# Substitutions in a minibinder against shikimate kinase

A phenylalanine on a loop of shikimate kinase from Nostocales was the landmark of this site, lying against two helices of a 65-residue minibinder. The binding outcomes here were never measured; like the structures, they are computed predictions.

Target sequence: MKTVVIGGVCRTGKSRLANKVFQNTKSTVFHGDHLMNILYNNFTGLDKNQFPKVLIKLIRNMGKEFRYTRIFESCHVDPIIAKSKLNCPSYIFLFLGYPQVNIDRKIRELREYAAKNPECWTHQHEDDSLISHIKEYALLSREQQIKCQQANIPYFDTSDNFNYVWNQAYDYVMQKLGE

Starting binder: SSSEDAFEVILLFMRIVEIALENGLSDKQFKKMLKEKIKEFRSGKNKKAFEKLKKYFKKVFKKRK

The predicted pose of the binder on its target:
């Protein structure tokens, strides 16, 4: 049994990647961001600074008897904490991000995607708000990229050619699952 | 603590999803299994939170089913 852990900021195609792996494997998908929000908003004694540690502790404490591949995707994965706490060969890590993205192109790409996907949250935001979020996420992407280098975790930089790099990430996961 | 209880409930619900998938349970059987396990925690102040967790894991189960 293997566990895939997909990290990265929002708007990196993490959920789409998790879904494609799910469609082509015997697996389950856990979208960690919603789960962490349920924990935070409905139970006491947790603050947002602890989300990376709580998420990884949750993944670590799942049993080994399950026959399906487990897929976790979340913006709350910290590369250093994940590599330190999940040190078994059955864990497959990767990150997606856009640390050097062209903002205008990214906005256009997100709007094109949203036009085809009604549930996408991009519909909920004006351009000024979306620009601000993407700038913030690009900065966070740079920080995560550095941490991935330190932790020897593959980092897939989607800044210049999203579809090409995204498919490389998919191929990587499928290769690791086949080992 | 309340967060420690939530952590244990999440692990339990993840395990219930896994058992249900491995044994090919129907949606009705899965929902019954969740309801029975929620009764074991019996916290009135946490009822709303457990319903949100139940809804989350129902989606995880139905996606594969």

That landmark, target Phe43, bordered a hydrophobic surface formed by Phe30, Leu35, Ile38, Leu39, Leu58 and Met62. The binder's first helix ran from there toward target Phe66, Tyr68 and Arg70, while its third helix crossed toward target Phe22. Each variant was made from the working design, meaning the best so far, and compared with it.

## p.Glu18Lys + p.Glu22Trp + p.Asn46His

Computed binding fell sharply with this variant, and no reliable pose emerged. Binder Glu18 had formed a salt bridge with target Arg70, Glu22 had hydrogen-bonded to the backbone of target Arg67, and Asn46 had rested on target Phe43. Lysine in place of an arginine's acidic partner could cause repulsion, but the three effects could not be separated.

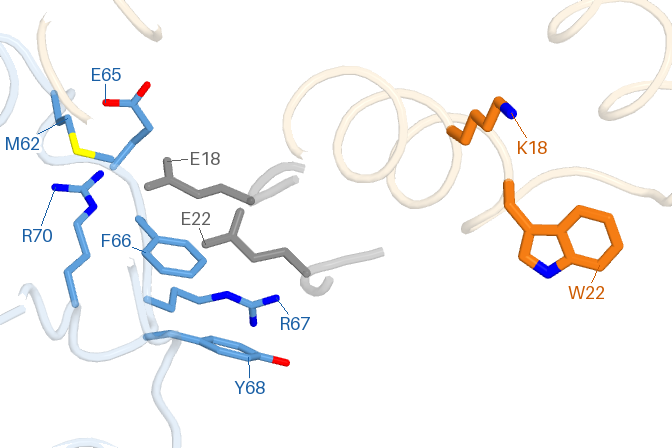
Substitutions p.Glu22Trp and p.Glu18Lys overlaid on the earlier pose, with old side chains gray, new ones orange and target residues, including Phe66, Arg67 and Arg70, blue. Throughout, dashed lines are the polar contacts of just the one model drawn; the text goes by what most predictions agree on, which may be fewer bonds.

## p.Ala6Trp + p.Phe7Gln + p.Leu21Trp

The modelled interaction became much weaker, leaving the binder's placement uncertain. In the first helix, Ala6 had touched target Phe43, Phe7 had lain across target Lys57, Leu58 and Asn61, and Leu21 had met target Tyr68. Crowding by either tryptophan or loss of the phenyl ring could have been responsible.

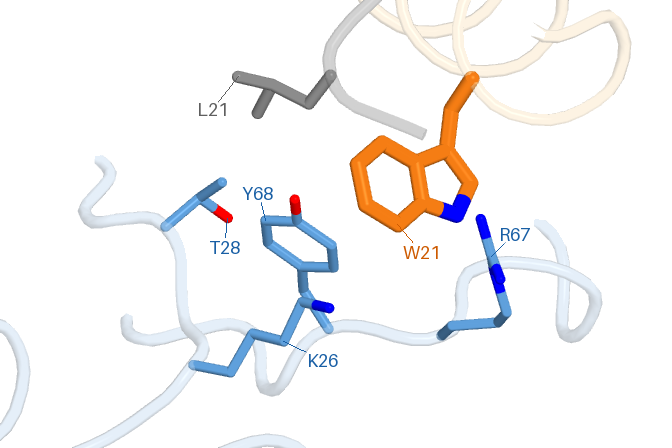
Substitution p.Leu21Trp overlaid on the earlier pose, near target Lys26, Thr28, Arg67 and Tyr68.

## p.Glu18Gln + p.Tyr56Gln + p.Lys63Glu

Computed binding dropped steeply, and the complex could not be modelled with confidence. The variant neutralized the partner of target Arg70 and removed the binder ring lying on target His34, Leu35 and Ile38. It also reversed the charge of binder Lys63, which had hydrogen-bonded to target Asn19. Any of these might have mattered.

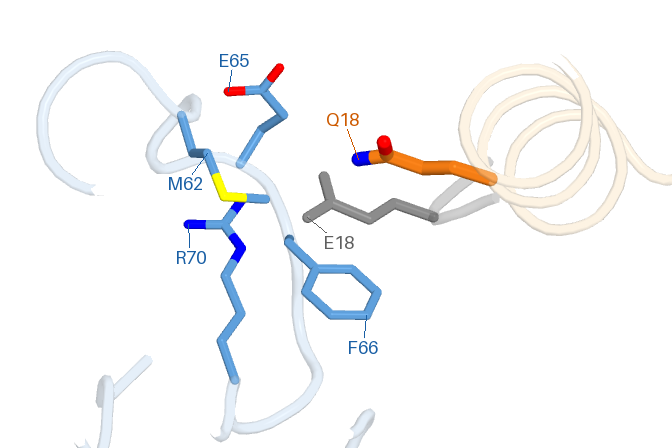
Substitution p.Glu18Gln overlaid on the earlier pose, beside target Met62, Glu65, Phe66 and Arg70.

## p.Ser2His + p.Leu21Trp + p.Lys52Thr

This combination made the modelled interaction weaker. Binder Trp21 reached beyond target Tyr68 to Lys26, Ser27 and Phe66, but His2 lost the serine's hydrogen bond to the backbone of target Thr44. Binder Thr52 touched target Asn42 instead of Ile38. Elsewhere, binder Arg64 lost backbone partners at target Phe22 and Thr25, and binder Phe57 left target Leu35. The tryptophan's wider coverage apparently did not offset these losses.

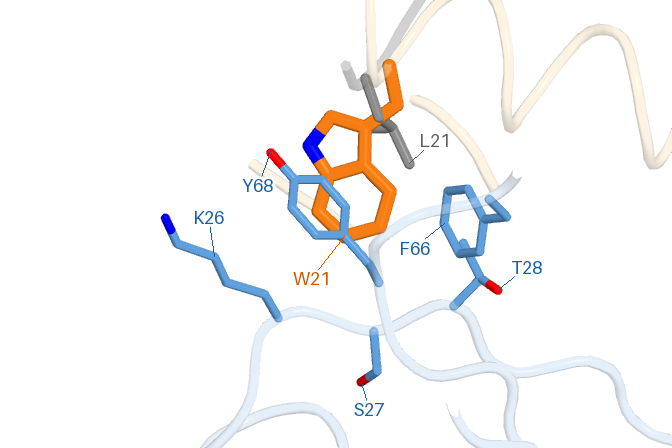
Substitution p.Leu21Trp among target Lys26, Ser27, Thr28, Phe66 and Tyr68.

## p.Glu18Ala

Computed binding went down, with no dependable pose. Binder Glu18 had both leaned on target Phe66 and paired with target Arg70. Alanine has neither the reach nor the charge for that role, so this single substitution suggested that the glutamate helped hold the first helix in place.

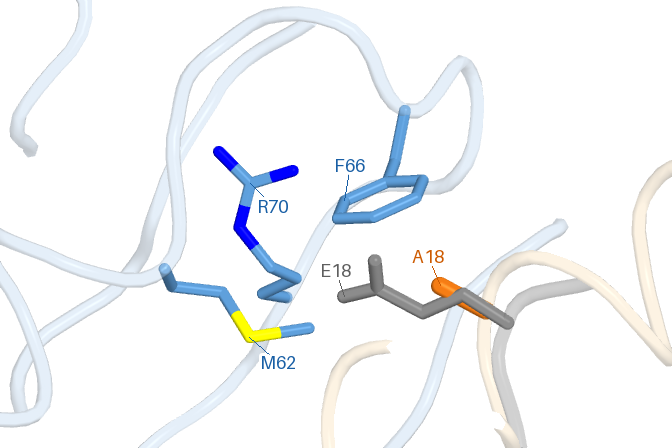
Substitution p.Glu18Ala near target Met62, Phe66 and Arg70.

## p.Leu53Ser

The modelled interaction weakened, and the binding orientation became unclear. Leu53, in the binder's third helix, had nestled against target Ile38 and Phe43. A small, polar serine would probably leave those nonpolar side chains poorly covered.

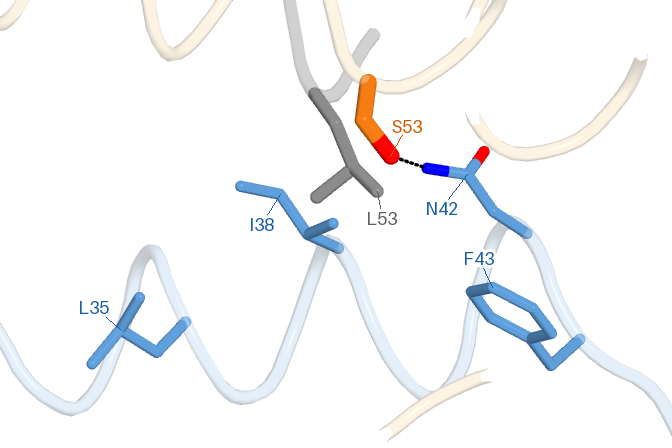
Substitution p.Leu53Ser beside target Leu35, Ile38, Asn42 and Phe43.

## p.Tyr56Arg

A large fall in computed binding followed, and no trustworthy complex was obtained. Binder Tyr56 had spread its ring over target His34, Leu35 and Ile38 while hydrogen-bonding to the backbone of target His31. Arginine can donate hydrogen bonds, but a flexible, charged side chain was probably a poor replacement on this largely nonpolar patch.

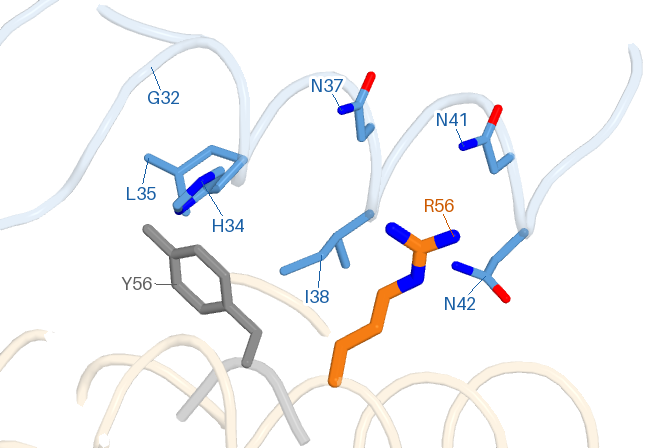
Substitution p.Tyr56Arg near target His34, Leu35, Ile38 and Asn42.

## p.Glu22Met

Computed binding stayed about level. Like the glutamate, binder Met22 lay against target Phe66 and kept a hydrogen bond to target Arg67, while its other packing shifted from Arg67 to Glu65. Binder Met14 lost touch with target Leu58. A negative charge seemed unnecessary at binder position 22, but methionine offered no clear gain, and the starting sequence remained the working design.

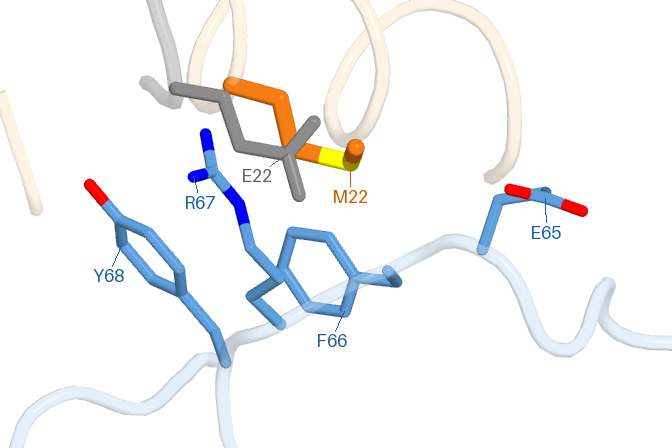
Substitution p.Glu22Met alongside target Glu65, Phe66, Arg67 and Tyr68.

## p.Arg64Phe

The modelled interaction got much stronger. Near the binder's C-terminus, Arg64 had hydrogen-bonded to the backbones of target Phe22, Thr25 and Ser27 and touched Phe22 and Tyr68. Phenylalanine kept the Phe22 contact and settled against the target strand at Thr28, Val29 and Phe30.

Burying a ring there was plausibly worth more than the arginine's hydrogen bonds, which must compete with water. The gain came even though binder Tyr56 lost its bond to target His31. This variant became the working design.

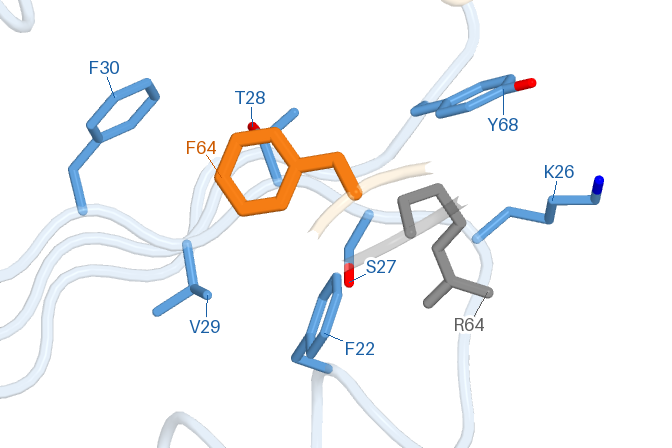
Substitution p.Arg64Phe among target Phe22, Ser27, Thr28, Val29, Phe30 and Tyr68.

## p.Lys63Arg

The modelled interaction was essentially unchanged. Binder Arg63 preserved the hydrogen bond to target Asn19 but gave up the lysine's contact with target Phe22, while binder Phe7 picked up target Asn61. Either long, basic donor appeared adequate here, and the working design kept lysine.

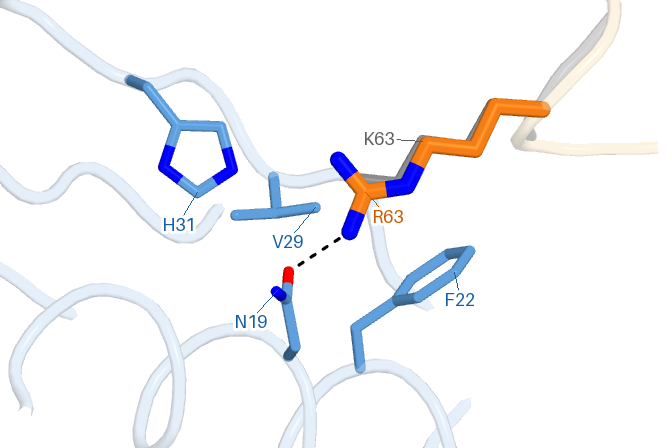
Substitution p.Lys63Arg near target Asn19, Phe22, Val29 and His31.

## p.Glu18Ile

Computed binding went down markedly, and the pose was unreliable. Isoleucine offered nonpolar bulk that might have suited target Phe66, but it could not form the salt bridge with target Arg70. Together with the alanine, lysine and glutamine variants, this pointed to the carboxylate as the valuable feature at binder position 18.

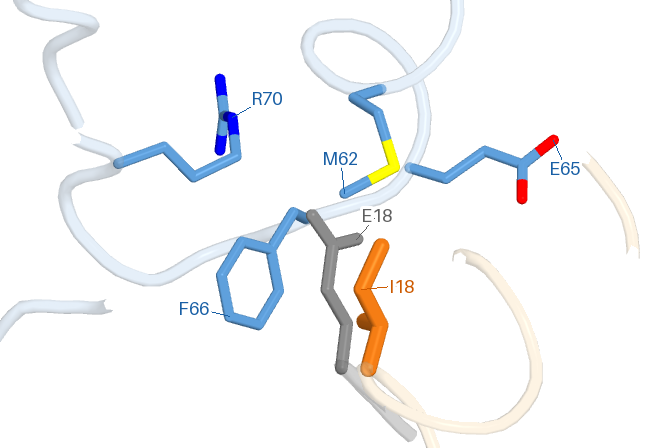
Substitution p.Glu18Ile beside target Met62, Glu65, Phe66 and Arg70.

## p.Tyr56Glu

This substitution left the modelled interaction far weaker, without a well-defined complex. In the working design, binder Tyr56 rested on target His34 and Ile38 and no longer bonded to His31. The likely cost was therefore the exchange of a broad ring for a carboxylate that prefers to remain in water.

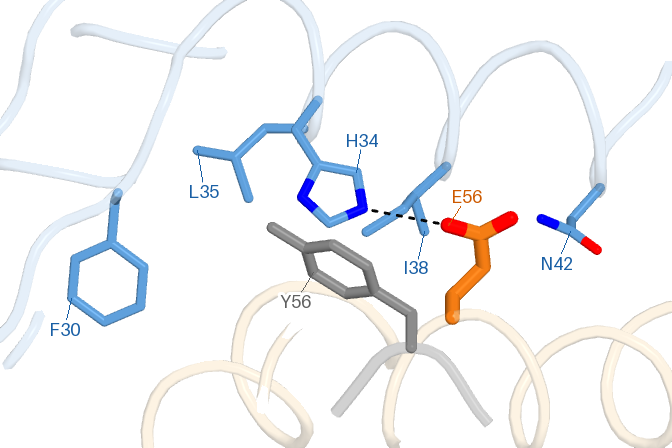
Substitution p.Tyr56Glu near target Phe30, His34, Leu35 and Ile38.

## p.Tyr56Lys

Computed binding declined steeply, and the binder found no convincing placement. Lysine's slender chain probably could not cover target His34 and Ile38 as the tyrosine had. With both charges disfavored, and glutamine present in another much weaker variant, binder position 56 appeared to need aromatic or nonpolar bulk. No other ring was tried.

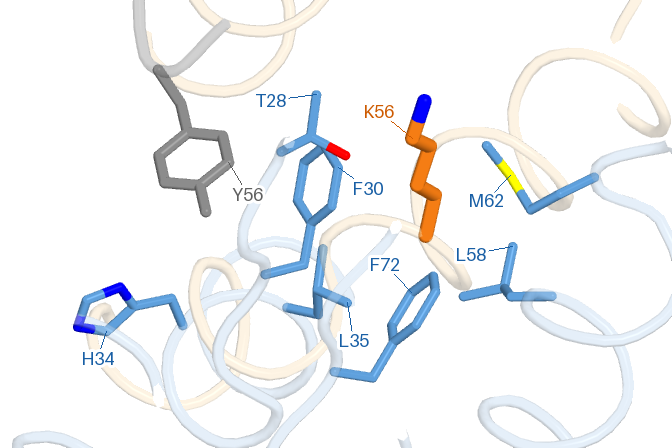
Substitution p.Tyr56Lys overlaid on the earlier pose, with target Phe30, His34, Leu35 and Leu58.

## p.Ala49Ser

The modelled interaction weakened greatly, and its geometry was left in doubt. Ala49, in the binder's third helix, had sat against target Asn42 and Phe43. An added hydroxyl may have been hard to accommodate beside the phenyl ring, although the contacts did not explain so large an effect.

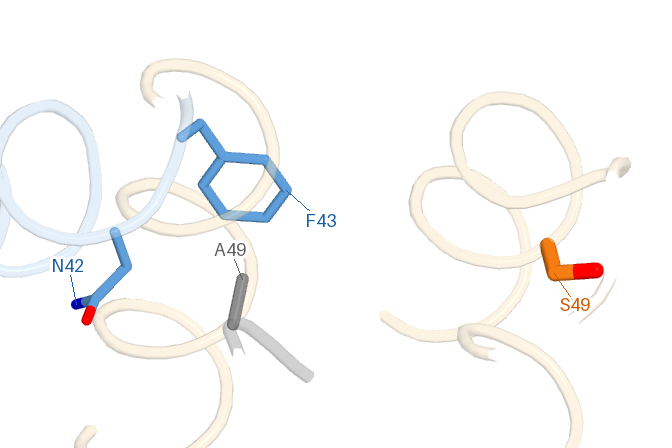
Substitution p.Ala49Ser overlaid on the earlier pose, next to target Asn42 and Phe43.

## p.Asn46Thr + p.Ala49Gly + p.Val60Gln

Together these sent computed binding sharply down. Binder Thr46 traded contact with target Phe43 for a hydrogen bond to the backbone of Asn42, and Gly49 only grazed those residues. Binder Gln60 bonded to the backbone of target Val29 in place of the valine's packing on Phe30. The new polar contacts seemed poor compensation for uncovering target aromatic rings, though no individual substitution could be blamed.

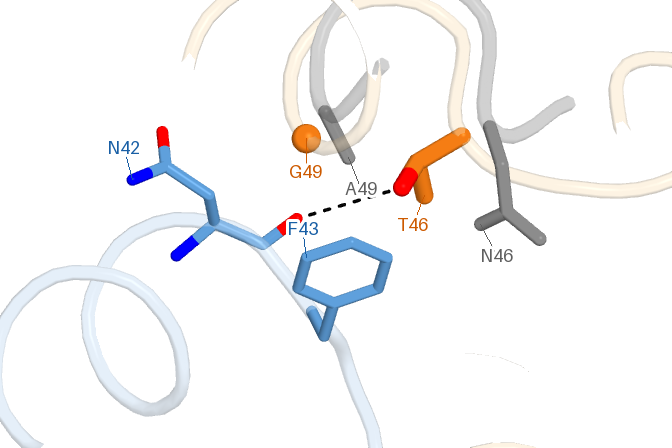
Substitutions p.Ala49Gly and p.Asn46Thr beside target Asn42 and Phe43.

## p.Ser3Leu

The result was a much weaker modelled interaction. Near the binder's N-terminus, Ser3 had only brushed target Leu46, whereas leucine lay against both Leu46 and Val54. Binder Phe7 also gained target Asn61. Farther away, however, binder Leu21 lost target Tyr68 and binder Val60 lost target Phe30. The larger side chain may have tilted the binder, gaining local contact at the expense of the opposite end.

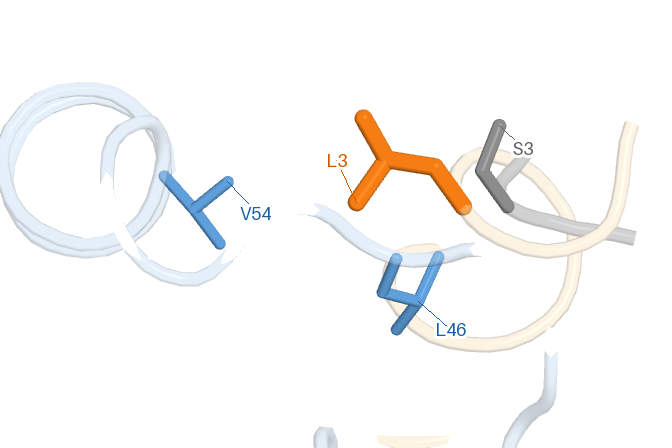
Substitution p.Ser3Leu against target Leu46 and Val54.

## p.Met14Ala + p.Leu21Ile + p.Ala49Gly

Computed binding went up, and this variant became the working design. Binder Met14 had reached target Phe30, Met62 and Phe72, while alanine touched only Met62. Binder Ile21 added target Phe66 to the existing Tyr68 contact, and Gly49 merely skimmed target Ile38, Asn42 and Phe43.

At the binder's N-terminus, Ser2 and Ser3 gained hydrogen bonds to target Thr44, and Ser2 met Phe43. Binder Phe64 left target Phe22, Thr28 and Val29, ending up against Ser27 and Tyr68. Smaller side chains may have let the helices settle differently, but credit belonged to the combination. Glycine at binder position 49 had also appeared in a much weaker variant, so its own effect remained unresolved.

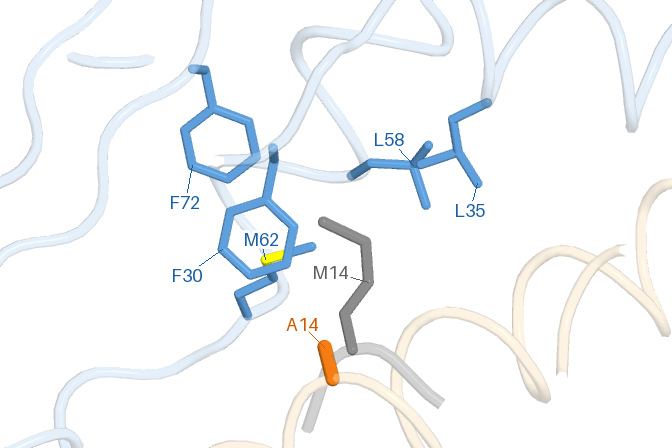
Substitution p.Met14Ala near target Phe30, Leu35, Leu58, Met62 and Phe72.

## The resulting design

The best design overall carried p.Met14Ala + p.Leu21Ile + p.Ala49Gly + p.Arg64Phe. Its interface was modelled with confidence, and its computed binding was far stronger than that of the starting binder.

Final binder: SSSEDAFEVILLFARIVEIAIENGLSDKQFKKMLKEKIKEFRSGKNKKGFEKLKKYFKKVFKKFK

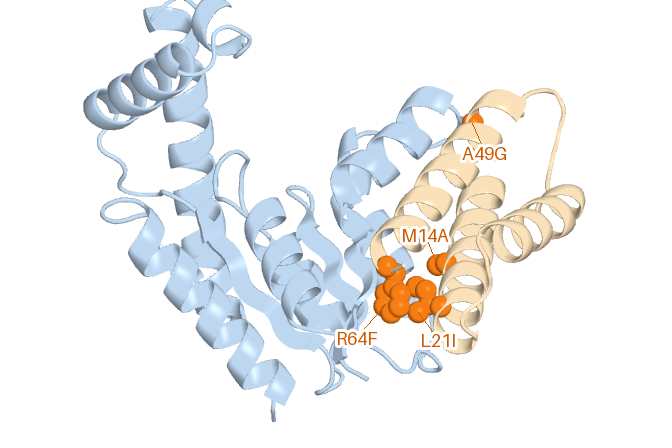
The whole final complex, with the target pale blue, the binder pale orange and side chains that differ from the start shown as orange spheres.

## What this target wants from a binder

The predictions favored nonpolar coverage along the third helix. Binder Leu53 covered target Ile38 and Phe43, and Tyr56 covered target His34, Leu35 and Ile38. Phenylalanine at binder position 64 gave the clearest single gain, although its partners shifted with the rest of the sequence. Binder Phe7, Ile10, Leu11, Phe57 and Val60 completed the hydrophobic face, but none was tested alone.

Among polar contacts, the predictions most clearly favored binder Glu18 opposite target Arg70. The final model also used binder Ser2 and Ser3 against target Thr44. Binder position 63 accepted lysine or arginine as a donor to target Asn19, and position 22 accepted glutamate or methionine. Small residues at binder positions 14 and 49 with isoleucine at 21 were favored only as a set.

The models argued against removing the acid at binder position 18, putting a charge at 56, introducing serine at 49 or 53, and placing leucine at 3. Extra local contact did not reliably raise computed binding, so a substitution was best judged by how the whole interface responded.